Minibinder variants against a putative glyoxal reductase

The target was a putative glyoxal reductase from bacteria, possibly a single domain of the full protein.

Target sequence: MESMSTITSPGDTHRLNNGLPMPGIGYGTYLSPDDEAGVRCILDALEAGYRLIDTASLYGNEDTVGRAVRESALPREEIFITSKIWNTDQGYDSTLRAFDASMQLLQMDYLDLYLIHWPVPAGHADDYRQLNRETWKAMEQLYRDGRIKAIGVSNFLSHHLEALMDRAEVMPMVNQLEINPRYHQTATAAFCRENGILVESWGPLARGGALEEPILRRIADRHNKSVAQICIRWVLQRGIVPLPKSAHKNRIRANLDVFDFSLDGEDMALIETMDAPGNYSIHPDYLSEE

Starting design, an 89-residue minibinder: SKKERKIELTKEILDAVELIKDDPDEEAIKEAREELLKVESKGLGDKNVIEFARIFFNVAESDDPEEKKSYLNELQEEAEKYLEKVKAQ

Modelled complex:
């Protein structure tokens, strides 16, 4: 029996390789305010129909996410919360401490998904594999203890994944990647699919750069949709979970208005021509973090 | 050095603000956004670079020229304060 699901509404889910349901579209919070305005944005997203909220320790807004979840009308178990461990916290004991700090800010009893934020911290080109393995061992313990319902990675290309998986007792369930119509990550996404790893897309609008593309404007006009909606729909049709972000209520709602149309074969073929290997904004092997 | 890198990154942000602060039209904002993305990549994880990016996001999201100018002034002020702090350490 096939375990793949078709996402046809904001509440539809994929099944992770451990059986956990995960929503097919999520709300990204990078650069969102960490105050009352940020709480309002997240509440607006939940009210619009989002059930996955993506944060990270680096974003500085985990307390804002936690507050919004508690203030919402939804039961905690209906909201899927992702956070991530930052590069400088990698390591067995430091991961345990960073996780506890994140949970204190979130004020939650469990986390739905926890990710290694980047594979190669600055200055660790020669030892990142061991650092990742120690980090992963801590995450596996937290997973077995029931503190985390699913564990995964972010920005791991196939060679990063191969190194991690070589010694893993629990296979990664998710890989969150930079994916948009200008930067497809075809090889990495295929590797993840072949290994039962669900892909998420950060920056599905190419951080604004996609809005200027003539191909996308033409497709958007044909469907009477915005370019943003075309980008999000394209990600969905690849079986990938998009994580759009906006601070404006109308755009938060519009980014979910992507289930009443589909891109046809001509549309998909046109978007295929837009891919280029240099269109990334941040490459996981070239971090120069201070 | 780490100090020299922070100074350089902050100056790049100030240069980008200077390009657009008097007349933040759509093309100028696009150019400044591309420069900020480069700075963010060079200083990934730096909390001050993230804060500068957050303020610039407000510039890009606003439809009001007076709001854009206000956010650009805020960005310039915060970057100048940080530059002075780093130089003084």
């Amino acid at each position: 029996m096939e375990s793949m699901s078709t996402i046809t509404s904001p509440g539809d889910t994929h099944r992770l390789n451990n059986g956990l349901p995960m929503p097919g579209i999520g709300y990204g919070t990078y650069l969102s305010p960490d105050d009352e305005a940020g709480v309002r944005c997240i509440l607006d997203a939940l009210e619009a129909g989002y059930r996955l909220i993506d944060t990270a320790s680096l974003y500085g807004n985990e307390d804002t996410v936690g507050r919004a979840v508690r203030e919402s009308a939804l039961p905690r178990e209906e909201i899927f919360i992702t956070s991530k461990i930052w590069n400088t916290d990698q390591g067995y004991d430091s991961t345990l401490r960073a996780f506890d700090a994140s949970m204190q800010l979130l004020q939650m009893d469990y986390l739905d998904l926890y990710l290694i934020h980047w594979p190669v911290p600055a200055g660790h080109a020669d030892d990142y594999r061991q650092l990742n393995r120690e980090t992963w061992k801590a995450m596996e313990q937290l997973y077995r203890d029931g503190r985390i319902k699913a564990i995964g990675v972010s920005n791991f290309l196939s060679h990063h994944l191969e190194a991690l998986m070589d010694r893993a007792e629990v296979m990664p369930m998710v890989n969150q990647l930079e994916i948009n119509p200008r930067y497809h990550q075809t090889a990495t996404a295929a590797f993840c699919r072949e290994n039962g790893i669900l892909v998420e897309s950060w920056g599905p609008l190419a951080r604004g750069g996609a809005l200027e593309e003539p191909i996308l404007r033409r497709i958007a006009d044909r469907h009477n949709k915005s370019v943003a909606q075309i980008c999000i729909r394209w990600v969905l049709q690849r079986g990938i979970v998009p994580l759009p972000k906006s601070a404006h209520k109308n755009r938060i709602r519009a980014n979910l208005d992507v289930f009443d149309f589909s891109l046809d074969g001509e549309d998909m073929a046109l978007i295929e021509t837009m891919d280029a290997p240099g269109n990334y904004s941040i490459h996981p092997d070239y971090l120069s973090e201070e | 050095s780490k100090k020299e890198r922070k100074i350089e990154l902050t100056k790049e942000i100030l240069d980008a603000v200077e390009l657009i602060k008097d007349d933040p039209d759509e093309e100028a904002i696009k150019e400044a956004r591309e420069e900020l993305l480069k700075v963010e990549s060079k200083g990934l994880g730096d909390k001050n670079v993230i804060e500068f990016a957050r303020i610039f996001f407000n510039v890009a999201e606003s439809d009001d020229p007076e709001e854009k100018k206000s956010y650009l002034n805020e960005l310039q002020e915060e970057a100048e304060k940080y530059l002075e702090k780093v130089k003084a350490q």

The site consisted mostly of target loops. It offered aromatic and aliphatic side chains, including Tyr30, Leu31, Leu58, Trp86 and Trp118, along with charged ones such as Arg207 and Lys245. The starting binder met it mainly through helices 2 and 3 and the loop between them. All structures and binding effects described here were computed, and none was measured. Each trial mutated the incumbent, the best design up to that point, and was compared with it.

Trial 1. E26V replaced binder Glu26 in helix 2, which lay near the like charge of target Glu212. With E26V, the binder was predicted to bind the target far less avidly. The variant could not be placed reliably on the target. Removing a repulsion might have been expected to help, so the contacts did not explain the loss. The starting design remained the incumbent.

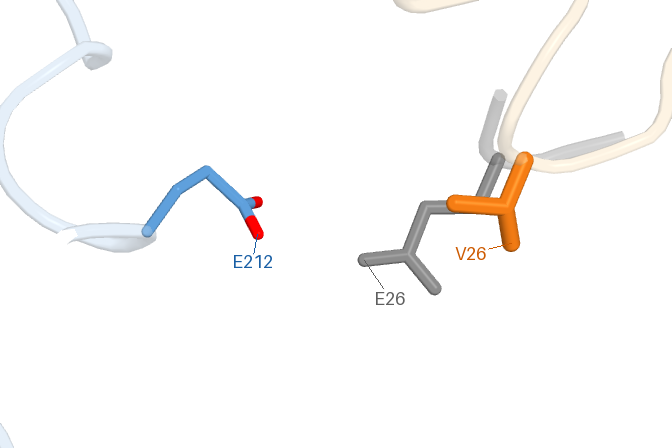
E26V overlaid on the earlier pose near target Glu212, with the old side chain in gray, the new one in orange and the target's residues in blue. Here and below, any dashes link polar atoms that lie close in one sampled model; the description keeps to bonds found in a majority of the models.

Trial 2. N58M changed binder Asn58, a helix 3 residue with no consistent target contact. Following this mutation, the modelled complex was more stable. Met58 packed against target Pro33 and Ala247, while binder Ser41 and Arg54 gained hydrogen bonds to the backbones of target Ser281 and Ser32, respectively. The longer, nonpolar side chain probably reached surface that asparagine had left uncovered. N58M was carried forward.

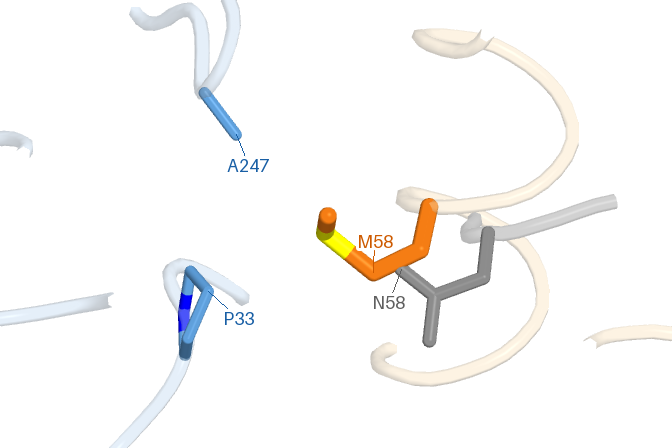
N58M with target Pro33 and Ala247.

Trial 3. R5N shortened binder Arg5 in helix 1, which in the incumbent only grazed target Glu290. Our model suggested that R5N had little effect on recognition of the target. Asn5 made no lasting contact. Although Arg5 had formed a salt bridge with Glu290 in the starting design, it apparently contributed little by this stage. The mutation was not kept.

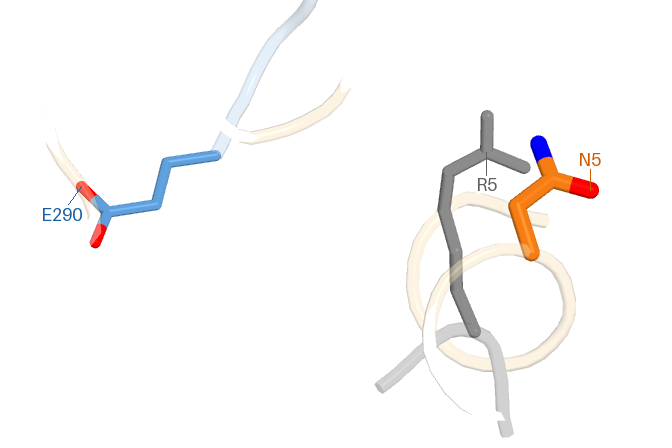
R5N with target Glu290.

Trial 4. I50L/E61M altered two residues of binder helix 3. Ile50 had rested against target Leu58. Glu61 had hydrogen-bonded to target Ser246 and the backbones of Ala247 and His248, and formed a salt bridge with Arg251. With this pair, the binder was expected to bind much less avidly, and the incumbent stayed. No dependable pose emerged. Methionine could not reproduce the carboxylate's polar interactions, a plausible cause, though the altered branching at position 50 may also have mattered.

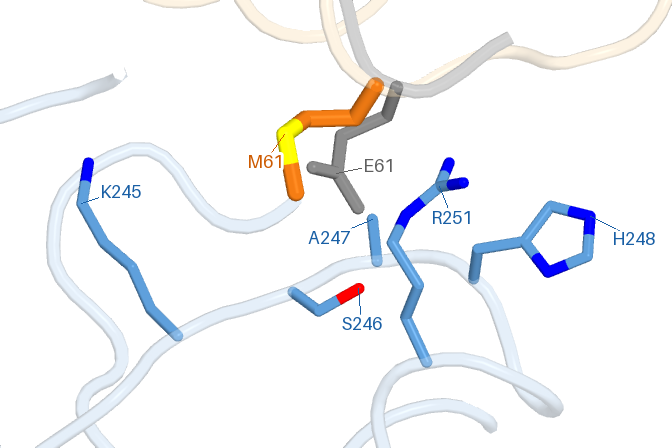
E61M overlaid on the earlier pose, with target Ser246, Ala247, His248 and Arg251.

Trial 5. R54G/E61Q also changed helix 3. Binder Arg54 had lain against target Leu31 and Ser32 and hydrogen-bonded to the backbones of Ser32 and Tyr59, while Glu61 had engaged the target's Ser246 loop and Arg251. Following these mutations, the computed complex was far less stable, and neither was retained. The binder shifted: Gly54 scarcely reached target Leu31, Gln61 lay against target Leu205, and binder Ala53 and Phe57 lost their packing with Leu31. New salt bridges from binder Glu26 to target Arg217 and binder Arg33 to target Glu212 evidently did not compensate. Lost contacts at either position, or glycine's tendency to loosen a helix, could have been responsible.

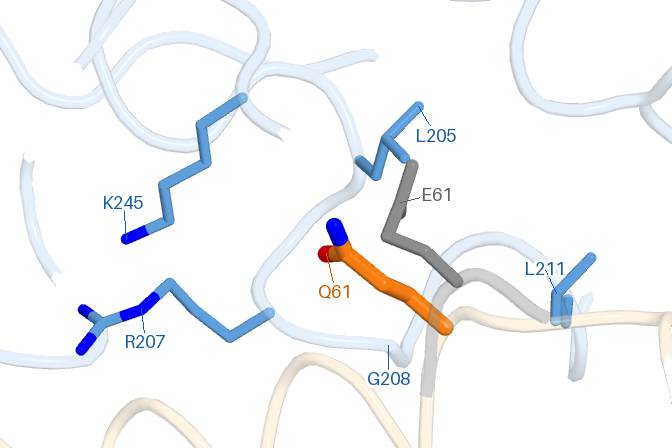
E61Q with the old binder overlaid on the new pose, near target Leu205, Arg207 and Lys245.

Trial 6. R5Y/L44E replaced binder Arg5, marginally in contact with target Glu290, and binder Leu44, a loop residue nestled among target Trp86, Trp118, Ile282 and Leu287. Our model suggested that the pair severely hindered recognition of the target. It gave no trustworthy binding arrangement, and the incumbent stood. Placing a carboxylate in a hydrophobic pocket seemed the likelier cause, since position 5 had tolerated asparagine, but neither mutation was tested alone.

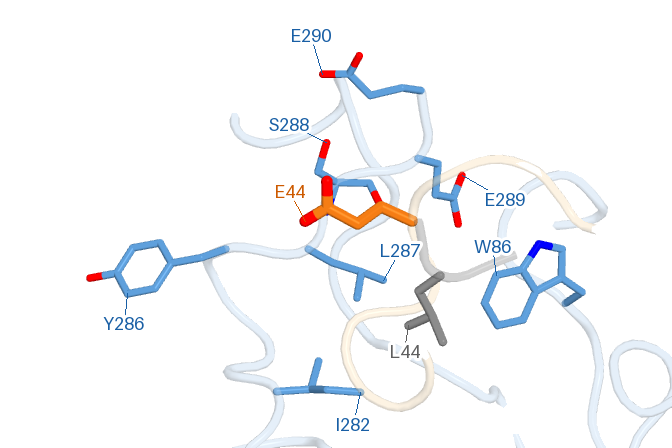
L44E overlaid on the earlier pose, with target Trp86, Ile282 and Leu287.

Trial 7. L37R/E61N changed binder Leu37, which leaned on target Arg207 from helix 2, and Glu61, the partner of the target's Ser246 loop and Arg251. With both mutations, predicted binding was far weaker, so the pair was dropped. Arg37 still packed against Arg207 and added a hydrogen bond to its backbone, whereas Asn61 made only a hydrogen bond to Arg251. The shorter, neutral asparagine probably could not hold the loop, and bringing two arginines together may have added a cost.

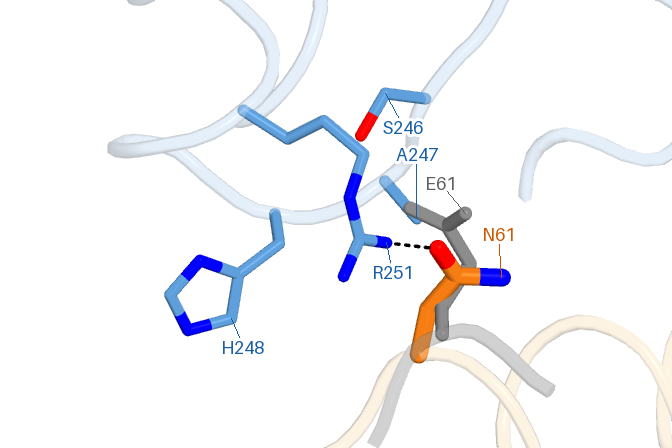
E61N with target Ser246, Ala247, His248 and Arg251.

Trial 8. E40N replaced binder Glu40 in helix 2, which had a hydrogen bond to target Tyr30 and a salt bridge with target Arg207. Following E40N, the modelled complex was less stable. Asn40 hydrogen-bonded to both residues but could not form the salt bridge, suggesting that charge mattered here beyond hydrogen bonding alone. Glu40 was retained.

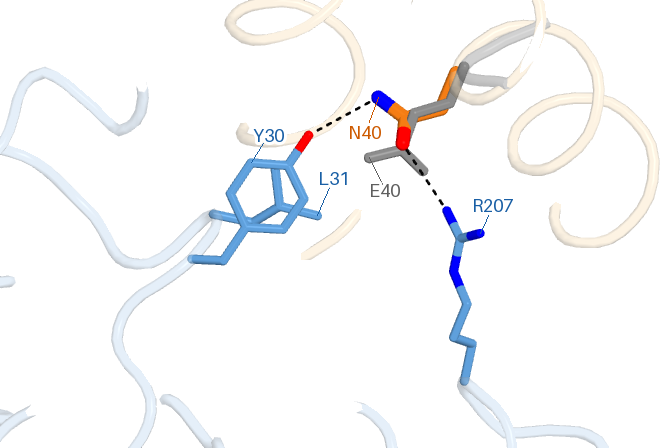
E40N with target Tyr30, Leu31 and Arg207.

Trial 9. A53M enlarged binder Ala53, which touched target Leu31 from helix 3. Our model suggested that A53M enhanced recognition of the target. Met53 had the same partner, and its flexible, nonpolar side chain probably covered the leucine more fully. The hydrogen bond from binder Ser41 to target Ser281 disappeared. A53M joined N58M in the incumbent.

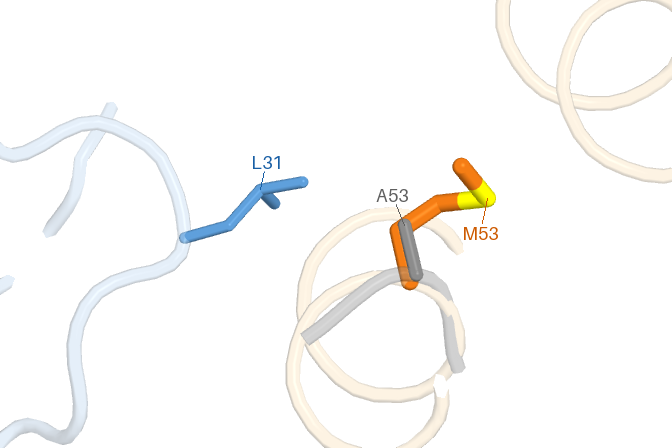
A53M with target Leu31.

Trial 10. L37E put an acid in place of binder Leu37, which lay against target Arg207. With L37E, the binder was predicted to bind much as before. Glu37 preserved the packing and added a salt bridge to Arg207. The cost of stripping water from the carboxylate may have offset that attraction, particularly as binder Glu40 already paired with this arginine. The incumbent kept Leu37.

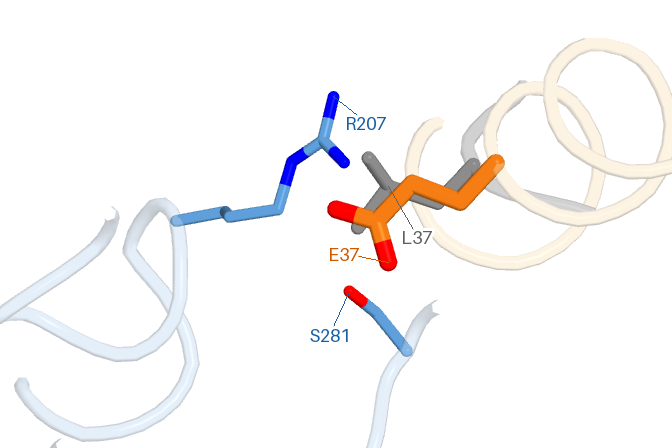
L37E with target Arg207 and Ser281.

Trial 11. S41A/A60E changed binder Ser41 in helix 2, by now only brushing target Ser281, and binder Ala60 in helix 3, which had no regular partner. Following these mutations, the computed complex was more stable, and both were carried forward. Ala41 lightly touched target Ser281 and Ile282, and Glu60 just reached target Arg207. A close approach between the like charges of binder Glu51 and target Asp34 also vanished. That relief, alanine's helical preference or added negative charge near Arg207 might have helped, but such slight contacts did not single out either mutation.

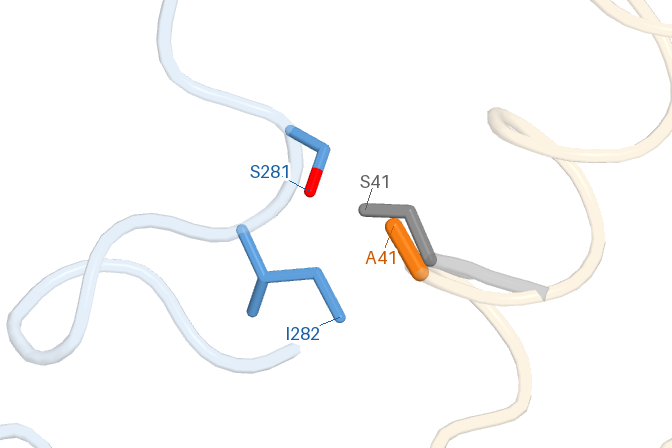
S41A with target Ser281 and Ile282.

Trial 12. I50M/M58Q replaced binder Ile50, in contact with target Leu58, and binder Met58, in contact with target Ala247. Our model suggested that the pair left recognition essentially unchanged. Met50 spread across target Tyr30, Leu58 and Tyr59, while Gln58 hardly met Ala247. A gain at one position may have cancelled a loss at the other, or both effects may have been small. Neither mutation was adopted.

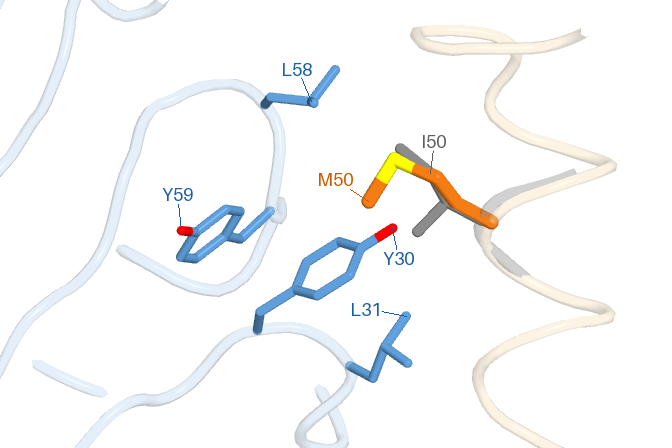
I50M with target Tyr30, Leu31, Leu58 and Tyr59.

Trial 13. R33Y/E61K replaced binder Arg33 in helix 2, which lay on target Gly208 and formed a salt bridge with Glu212, and reversed the charge of binder Glu61 at the target's Ser246 loop and Arg251. With this pair, the binder was expected to bind far less avidly, and the incumbent was unchanged. The variant had no well-defined pose. Lys61 plausibly repelled Arg251, though losing the Arg33 salt bridge could also have contributed.

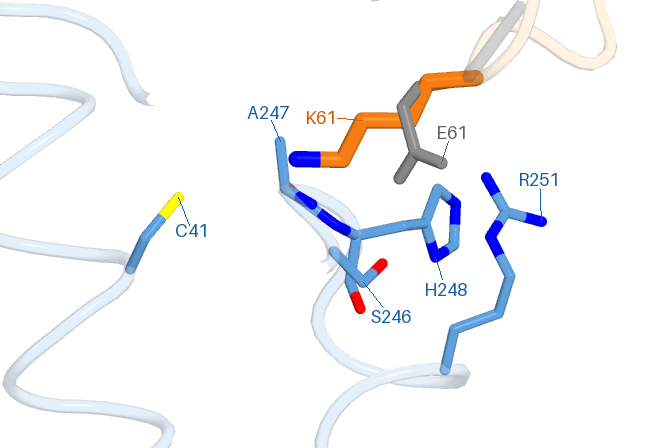
E61K overlaid on the earlier pose, with target Ser246, Ala247, His248 and Arg251.

Trial 14. E61W changed only binder Glu61, with its bonds to target Ser246, Ala247, His248 and Arg251. Following E61W, the predicted complex was less stable, and Glu61 stayed. Trp61 packed against Arg251 and hydrogen-bonded through its own backbone to His248, but the salt bridge and side-chain hydrogen bonds were gone. Aromatic packing apparently could not make up for them.

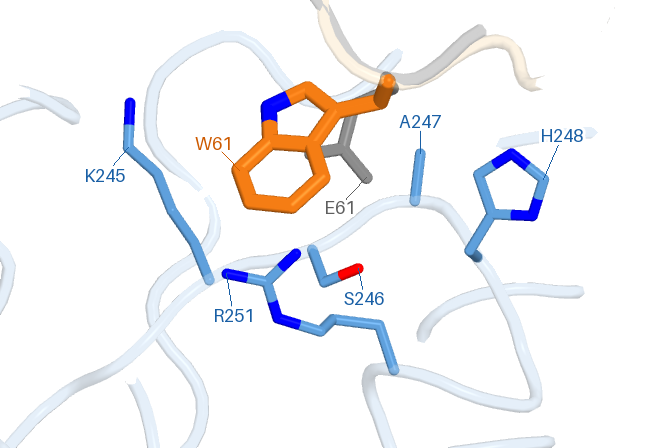
E61W with target Ser246, Ala247, His248 and Arg251.

The best design overall came from trial 11 and carried S41A/A53M/N58M/A60E. It ranked far above the start in predicted binding, and its interface was modelled with confidence.

Final sequence: SKKERKIELTKEILDAVELIKDDPDEEAIKEAREELLKVEAKGLGDKNVIEFMRIFFMVEESDDPEEKKSYLNELQEEAEKYLEKVKAQ

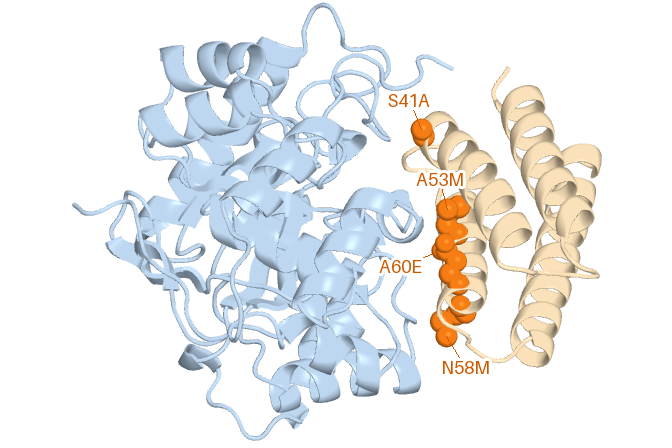
The final complex, with the target in pale blue, the binder in pale orange and side chains that differ from the start as orange spheres.

The predictions favored a binder that combined well-placed acids with nonpolar packing. Glutamate was preferred at binder position 61, facing the target's Ser246 loop and Arg251, and at 40, facing Tyr30 and Arg207. Nonpolar side chains suited position 44, in the pocket formed by target Trp86 and Trp118, and the face of helix 3: Ile50 on target Leu58, Met53 and Phe57 on Leu31, and Met58 on Ala247. Of these, only the two methionines were supported by single mutations. Binder Arg33 and Arg54 supplied further polar contacts, though their separate worth was untested, as was that of Ala41 and Glu60. Position 5 tolerated asparagine, and 37 tolerated glutamate. The predictions disfavored losing the acid at 40 or 61, valine at 26, and the paired changes that put a charge at 44 or glycine at 54.